# Reading a flat, greasy target surface one change at a time

The surface this binder covers is built mostly from hydrophobic side chains. The target's strands present M1, I3, I5, I79, F102 and Y104. On one side, a target helix adds L20, K23 and Y24; on another, a second helix offers F108, I111 and I115. Polar features are few: the charge on K23, the side chain of N77, and D99 and H100 at one edge.

The target is an AAA domain-containing protein from Paenibacillus, possibly one domain of it. All structures here are computed rather than measured, and so are the binding changes, which reflect how a structure prediction model scores each variant's interface. Whether any of these designs really binds is unknown.

Target sequence: MIILISGNSCTGKTYMSQQLLEKYKIPYLLVDHLKMGLYRGVNNIGFTPLDSNEVIGEKLWPILKGIIMTNIENDQNIIIEGCYILPHHTKDIEKPYSDHVFQYFSDFRQIILGIIFNQRLKPIEMQ

The binder is a 75-residue helical minibinder. Its helix 1 lies along the target's K23/Y24 side, with D14 forming a salt bridge to K23. Its helix 3 crosses the strands, and its helix 4 reaches M1, F102, D99 and H100. Each variant below is compared with the reference, the best design so far.

Starting binder sequence: PKASDEEIKELVDDFKSVIDELGLDPEEVEKILKKYGKKLSSSDVVMLLILIIIAKENGKDADEPAEAFAKYLNN

This is the structural model for those sequences.
């Protein structure tokens, strides 16, 4: 199963709950990390980090779609989070793959951080 | 392997603070996970709980994503 979390903001510095991700083996992909990896690693990728979400989103989507389809084919769950997943992108996913994809617009990172603090009963300083 | 009742309870306990903050009842969430998740792997039950949390944050009923997920996995 694929959960796509589309944010309204690319502000980007959200801490993931490492302890819960590790405990429950939750695969998690930050689209910002994929974006920066492609920008730095691929000559003429066709965008810069200063481009609009639409420009970057259109360039990233074929790669993200490939990742989604590969996870589905391997029966692997994953959460994919980023502001570059635009509302029209998931319409490009055909059956039977589309039956595996659940998309939401959420600030899910704040919920995960809330779980970390409450589970540990200790504040963790955020960067 | 299929998730045990103990694994489901531990999972709900780990997420209890978020469940409470969203106005969900942890016991009702546990019942939903047991009802729809009894044929699911432990990893799939975790994903179902995450869907319920995200759907509630988006103003949706917790049963809607649970039903859709369970139908998908049981087909």
């Amino acid at each position: 199963m694929i959960i796509l979390i589309s944010g309204n903001s690319c502000t980007g510095k959200t801490y993931m709950s490492q302890q819960l991700l590790e405990k429950y083996k939750i695969p998690y992909l930050l689209v910002d990390h994929l974006k920066m990896g492609l920008y730095r690693g691929v000559n003429n990728i066709g965008f810069t980090p200063l481009d609009s979400n639409e420009v970057i989103g259109e360039k990233l989507w074929p790669i993200l779609k490939g990742i989604i389809m590969t996870n589905i084919e391997n029966d692997q769950n994953i959460i994919i989070e980023g502001c570059y997943i635009l509302p029209h992108h998931t319409k490009d996913i055909e059956k039977p793959y589309s039956d595996h994809v659940f998309q939401y617009f959420s600030d899910f990172r704040q919920i995960i951080l809330g779980i970390i603090f409450n589970q540990r009963l200790k504040p963790i300083e955020m960067q | 392997p299929k998730a045990s009742d103990e694994e489901i309870k531990e999972l709900v306990d780990d997420f209890k603070s978020v469940i409470d903050e969203l106005g969900l009842d942890p016991e009702e969430v546990e019942k939903i996970l047991k009802k729809y998740g009894k044929k699911l792997s432990s990893s799939d039950v975790v994903m179902l709980l995450i869907l319920i949390i995200i759907a509630k944050e988006n103003g949706k009923d917790a049963d809607e994503p649970a039903e859709a997920f369970a139908k998908y996995l049981n087909n």

## D14N/I50T

Q: Does D14N/I50T favour predicted binding or disfavour it?

A: It disfavours it, so the reference stays. In the reference, binder D14 on helix 1 packs on the target's L20 and Y24, pairs with K23 and hydrogen-bonds to Y24. Binder I50 on helix 3 packs on target I3, I26 and I79. The model settles on no reliable pose for the variant, so its new contacts can't be read. A likely reason is that asparagine has no charge to offer K23, while threonine brings polarity to a greasy patch. The pair doesn't show which matters more.

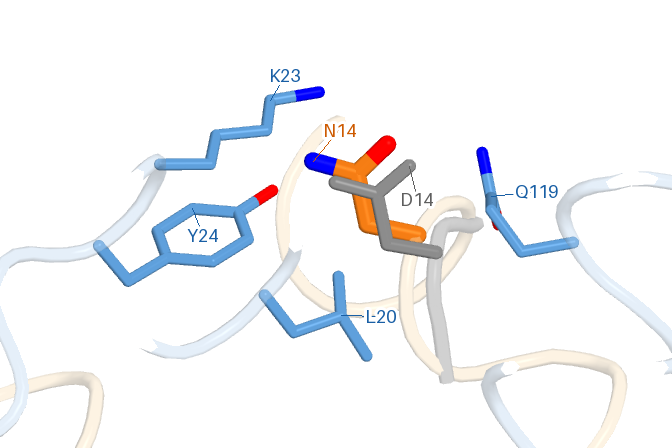
D14N laid onto the reference's pose, near target residues L20, K23, Y24 and Q119, with the old side chain gray, the new one orange and the target blue. In every panel, a dashed line is a polar contact in that particular model; some don't hold up in repeat predictions, and the text doesn't count them.

## L11V/D14I

Q: Is L11V/D14I a gain-of-affinity substitution?

A: No, it reduces predicted affinity, and the reference is kept. Binder L11 packs on target Y24, one helical turn from D14. Valine is still hydrophobic but smaller, whereas isoleucine at 14 removes the negative charge facing K23. That lost charge is a plausible cause, though the two changes come together and the variant's pose is too uncertain to check.

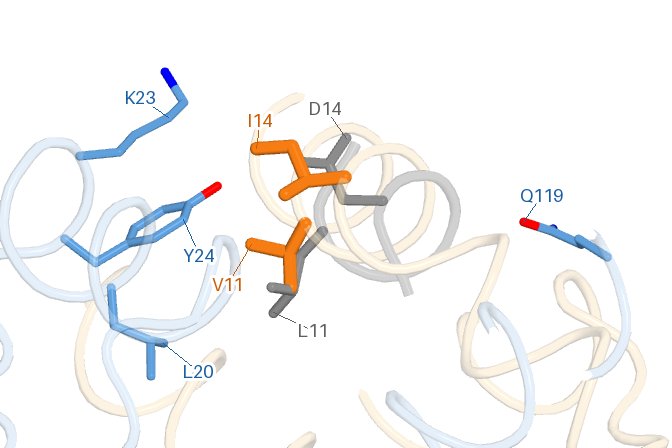
D14I and L11V on binder helix 1, near target residues L20, K23, Y24 and Q119.

## D14L/S17N

Q: Quick sanity check on D14L/S17N: gain, loss, or wash?

A: A large predicted loss; the reference stands. Leucine could still pack on target L20 and Y24, but it can't form a salt bridge with K23, which probably hurts. Binder S17 has no steady contact with the target in the reference, so the effect of asparagine there is harder to judge. With no dependable pose, the shares can't be divided.

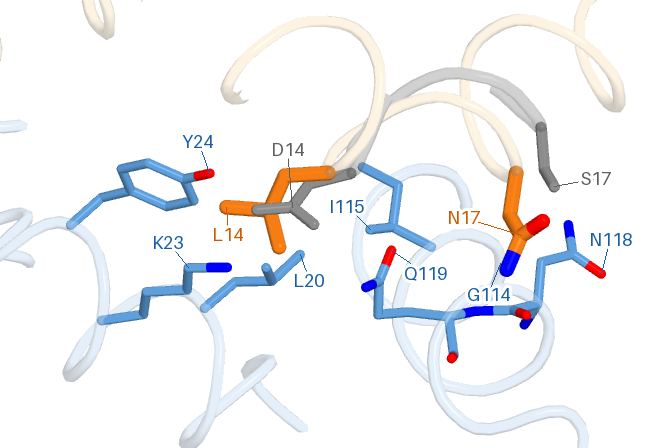
D14L and S17N laid onto the reference's pose, near target residues L20, K23, Y24, G114, I115, N118 and Q119.

## L51F/E57L

Q: For binding to the target, is the L51F/E57L variant a predicted upgrade or a downgrade?

A: A downgrade, and a large one, so it is not carried forward. Binder L51 sits mid-helix 3, packed on target M1, I3, F102 and Y104. Phenylalanine keeps the hydrophobic character but is bulkier, and may not fit among those neighbours. Binder E57 packs on target I111, and leucine swaps its charge for grease. The model gives no clear pose to separate the two effects.

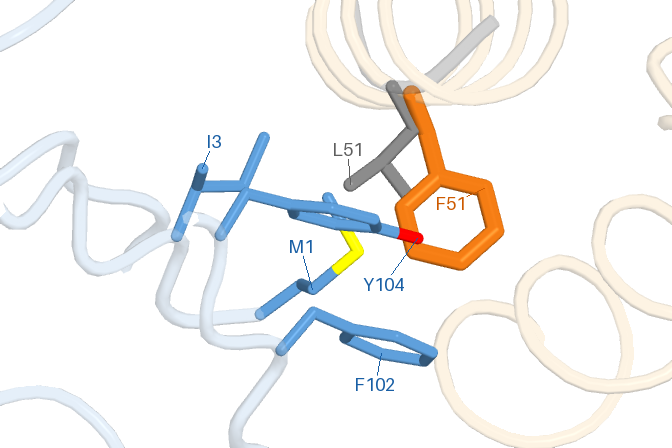
L51F laid onto the reference's pose, near target residues M1, I3, F102 and Y104.

## M47E/K60D

Q: Is predicted binding lost with M47E/K60D?

A: Yes, it declines, and the reference is unchanged. Binder M47 on helix 3 packs on target M1, I3, N77 and I79. Glutamate puts a negative charge into that largely hydrophobic spot, which is the likelier problem. Binder K60, in a loop, only grazes target Y104, but aspartate reverses its charge, so it can't be ruled out. The variant's own contacts remain unresolved.

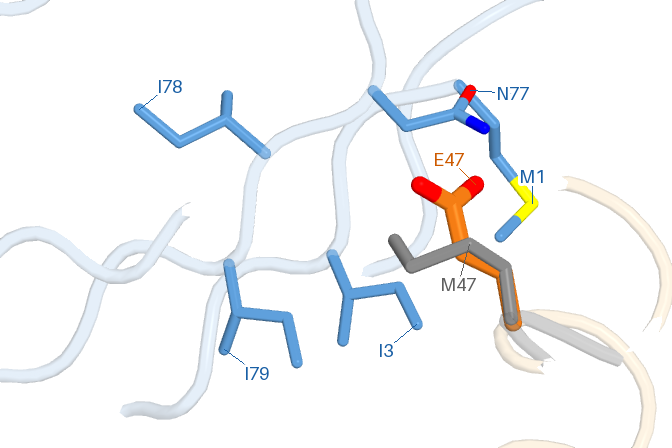
M47E laid onto the reference's pose, near target residues M1, I3, N77, I78 and I79.

## L11K/E21L

Q: Does L11K/E21L favour predicted binding or disfavour it?

A: It strongly disfavours it; the reference holds. Binder L11 rests on target Y24, and lysine replaces that hydrophobic side chain with a charged one, close to the target's own positive K23. Charge repulsion is a reasonable guess. Binder E21, further along helix 1, makes only marginal contact with target N118. No trustworthy pose emerges to test either change alone.

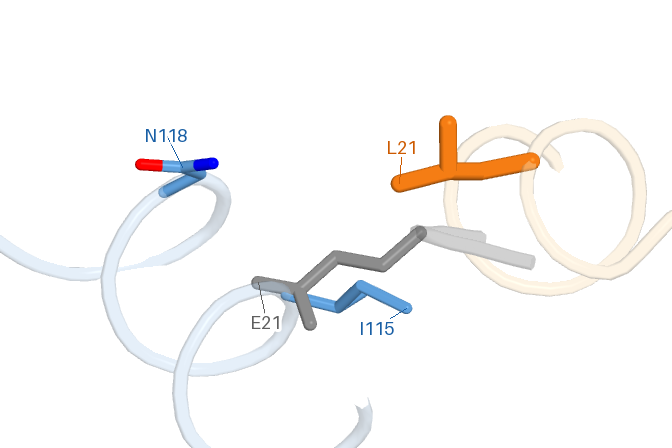
E21L on binder helix 1, near target residues I115 and N118.

## A55L/Y72F

Q: Is A55L/Y72F a gain-of-affinity substitution?

A: No, predicted affinity falls, and the reference remains. Binder A55 on helix 3 packs on target Y104, where leucine's extra bulk may crowd the contact. Binder Y72 on helix 4 packs on target D99 and H100 and hydrogen-bonds to H100; phenylalanine keeps the ring but lacks the hydroxyl. The pose is too unsure to say which change costs more.

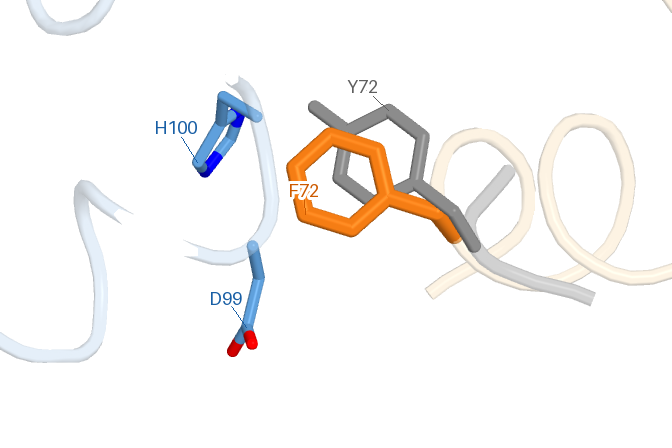
Y72F laid onto the reference's pose, near target residues D99 and H100.

## L11I/S17A

Q: Quick sanity check on L11I/S17A: gain, loss, or wash?

A: A predicted gain, and this variant becomes the reference. Yet the contacts hardly explain it. Binder I11 packs on target Y24 just as L11 did, and position 17 has no steady target contact before or after. Elsewhere, binder M47 gains packing on target I26, while I50 loses it and N58 loses a hydrogen bond to the backbone of target F105. The two changes share the credit.

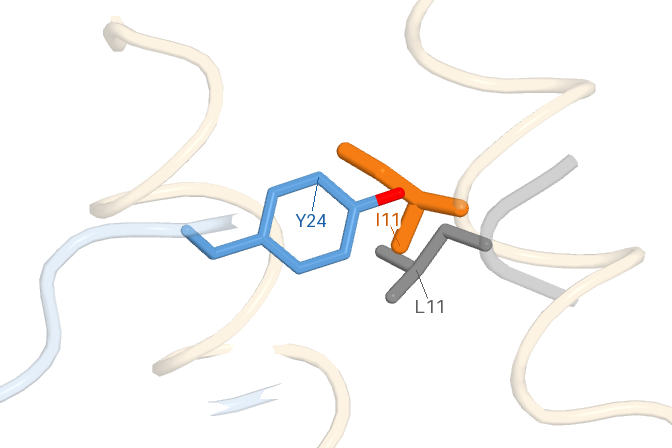
L11I on binder helix 1, near target residue Y24.

## V18I/S43Q

Q: For binding to the target, is the V18I/S43Q variant a predicted upgrade or a downgrade?

A: An upgrade, and the new reference. At the start of helix 3, binder S43 hydrogen-bonds to target N77. Glutamine keeps that bond and adds others to the backbone of target Y24 and K25, perhaps because its longer side chain reaches further. On helix 1, binder position 18 moves from packing on target I111 and I115 to packing on L113 and F117, staying hydrophobic throughout. The gain belongs to the pair.

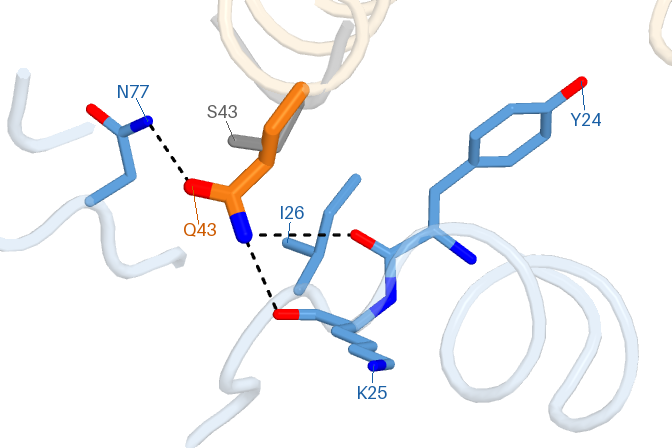
S43Q on binder helix 3, near target residues Y24, K25, I26 and N77.

## L51E/I54L/E57D

Q: Is predicted binding lost with L51E/I54L/E57D?

A: Yes, it declines, so the reference stays. Binder E51 still packs on target F102 and Y104 and gains a hydrogen bond to Y104, but it places a charge on a hydrophobic surface, a likely cost. Binder L54 keeps target I5 and Y104 but loses Y15. Binder D57 trades contacts with target Y15 and I111 for a hydrogen bond to S106. Binder F15 also loses its packing on target M16 and Y24. Three changes at once leave the blame shared.

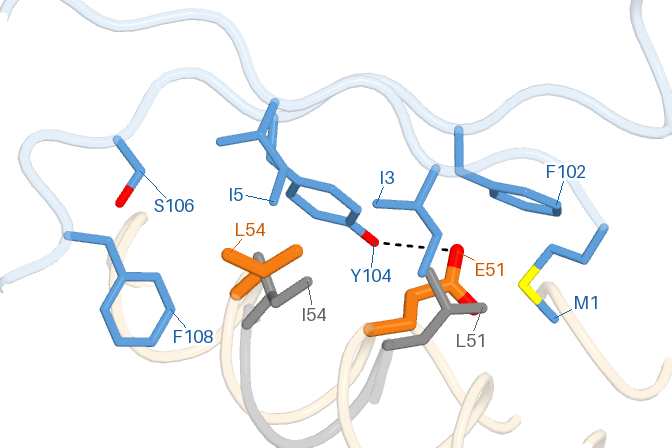
L51E and I54L on binder helix 3, near target residues M1, I3, I5, F102, Y104, S106 and F108.

## P26V/Y72I

Q: Does P26V/Y72I favour predicted binding or disfavour it?

A: It favours it, and the variant becomes the reference. Binder I72 gives up its hydrogen bond to target H100 and its packing on F102, but still packs on D99 and H100 and now on M1 too. A hydrophobic side chain plausibly suits M1. Nearby, binder P65, A68 and F69 all pick up target F102, while M47 and L51 let go of M1. Position 26 touches nothing on the target, so any part it plays is indirect.

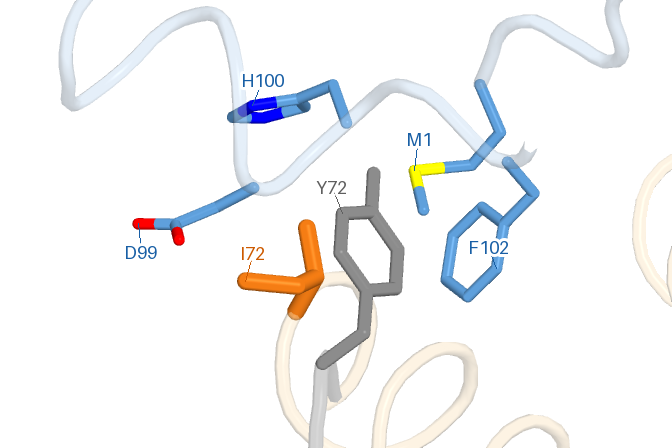
Y72I on binder helix 4, near target residues M1, D99, H100 and F102.

## V46L/L51F/A55L

Q: Is V46L/L51F/A55L a gain-of-affinity substitution?

A: No, it greatly reduces predicted affinity; the reference is retained. All three binder residues lie on helix 3: V46 packs on target Y24 and I26, L51 on F102 and Y104, and A55 on Y104. Every change adds size without changing the hydrophobic character, so overcrowding is the natural suspicion. The variant has no firm pose to confirm it, nor to single out one position.

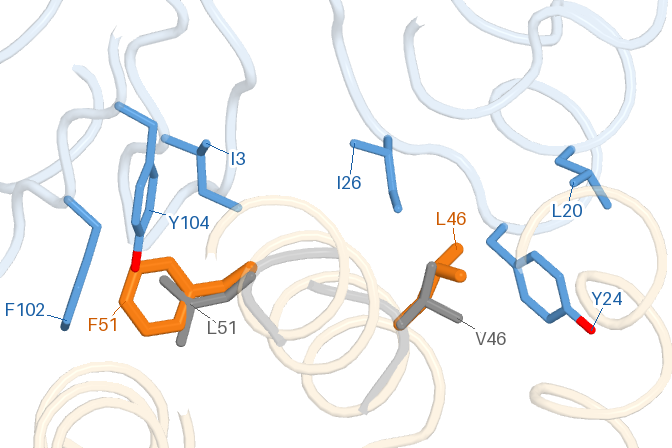
V46L and L51F laid onto the reference's pose, near target residues I3, L20, Y24, I26, F102 and Y104.

## L51V/I54L/A55S

Q: Quick sanity check on L51V/I54L/A55S: gain, loss, or wash?

A: A predicted gain, and the new reference. Binder V51 packs on target I3 and F102, and its backbone hydrogen-bonds to Y104. Binder L54 keeps target I5 and Y104 but drops L113. Binder S55 replaces packing on target Y104 with a hydrogen bond to it. Small serine adding a polar link to the tyrosine may help, though the three changes are not separated, and some packing by binder I50 and A68 is lost.

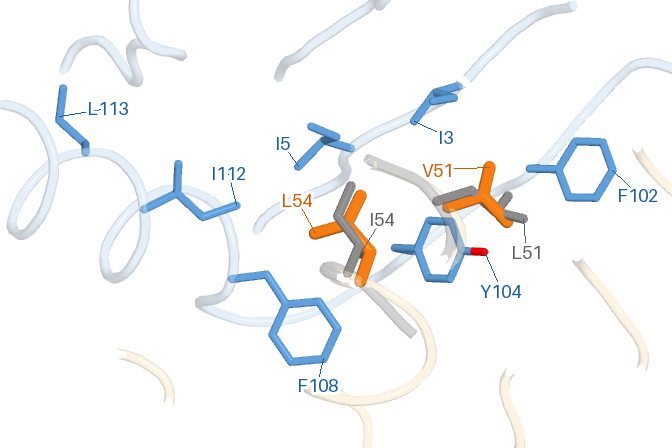
I54L and L51V on binder helix 3, near target residues I3, I5, F102, Y104, F108, I112 and L113.

## A17G/F69L

Q: For binding to the target, is the A17G/F69L variant a predicted upgrade or a downgrade?

A: A downgrade, so the reference holds. Binder L69 on helix 4 still packs on target M1 and F102, as F69 did, but its neighbours I72 and L73 lose M1. On helix 1, A17's faint contact with target I115 and Q119 disappears with glycine. Leucine's lack of an aromatic ring may weaken the helix 4 patch, but the pair leaves this open.

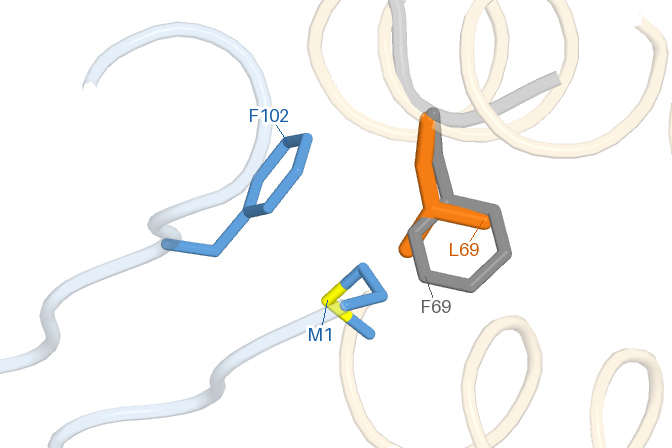
F69L on binder helix 4, near target residues M1 and F102.

## L22R/V51A/P65A

Q: Is predicted binding lost with L22R/V51A/P65A?

A: Yes, it declines, and the reference is kept. Binder A51 only grazes target I3 and Y104, losing its packing on F102 and the backbone hydrogen bond to Y104. Binder A65 on helix 4 loses target F102 as well. Alanine's small size probably explains the thinner packing at both places. Binder R22 still packs on target I111, and a few contacts appear elsewhere, so the three shares stay unknown.

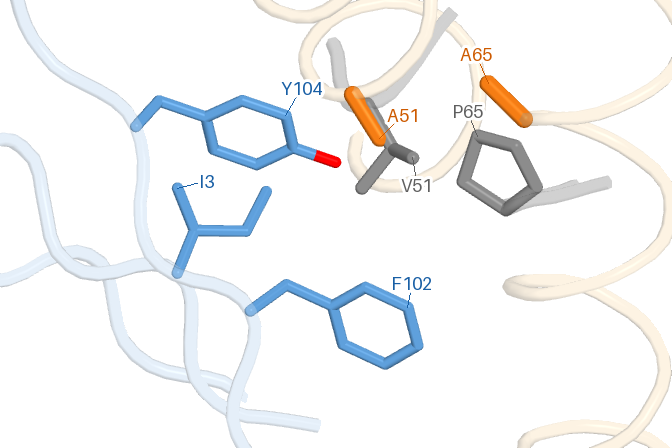
V51A and P65A, near target residues I3, F102 and Y104.

## I50F/V51T

Q: Does I50F/V51T favour predicted binding or disfavour it?

A: It strongly disfavours it; the reference stays. Binder F50 leaves target I3 for M16 and I79. Binder T51 packs on target M1 and I3 but loses F102 and the backbone hydrogen bond to Y104. Bulk at 50 and polarity at 51 are both plausible culprits, and the pair can't be split.

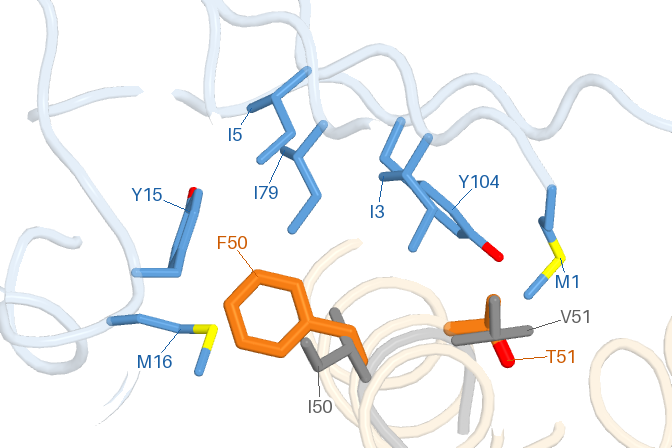
I50F and V51T on binder helix 3, near target residues M1, I3, I5, Y15, M16, I79 and Y104.

## The design that comes out on top

The best design overall is the L51V/I54L/A55S variant, which also carries L11I/S17A, V18I/S43Q and P26V/Y72I. Its predicted binding is far better than the starting design's, and its modelled interface is confident.

Final binder sequence: PKASDEEIKEIVDDFKAIIDELGLDVEEVEKILKKYGKKLSSQDVVMLLIVIILSKENGKDADEPAEAFAKILNN

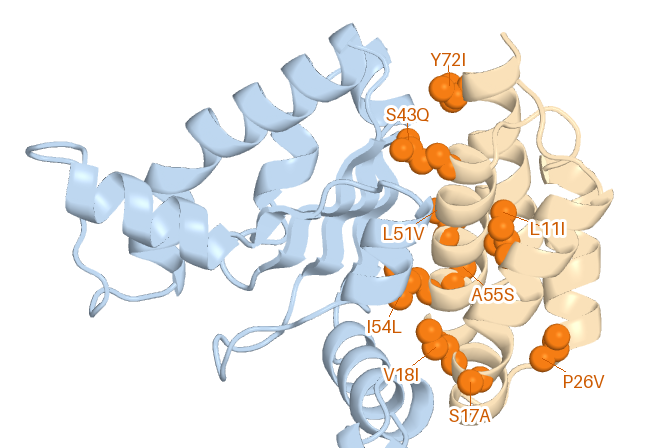
The whole final complex, with the target pale blue, the binder pale orange, and the side chains that differ from the start shown as orange spheres.

## What this target wants from a binder

The predictions favor a hydrophobic helix 3 of carefully chosen size across the target's strands. At binder position 51, valine does best, in company with other changes; phenylalanine, glutamate, alanine and threonine all appear in losing variants. Position 50 favors isoleucine over threonine or phenylalanine, and 47 favors methionine over glutamate. Leucine at 54 appears in both a winning and a losing variant, so its value depends on its partners or remains unsettled.

Polar groups seem to pay where the target has a partner for them. Aspartate at 14, facing target K23 and Y24, is never replaced without a predicted loss, though always alongside another change. Glutamine at 43 reaches target N77 and nearby backbone, and serine at 55 meets Y104, where leucine twice features in a loss.

Around the edges, isoleucine at 11 suits target Y24, and isoleucine at 72 suits M1, D99 and H100 even without the tyrosine's hydrogen bond. Proline at 65 and phenylalanine at 69 are worth keeping against F102. What the predictions advise against is charge on the strand surface, extra bulk at 51 or 55, and losing the negative charge opposite K23. Since every variant combined changes, these are leanings to test one at a time.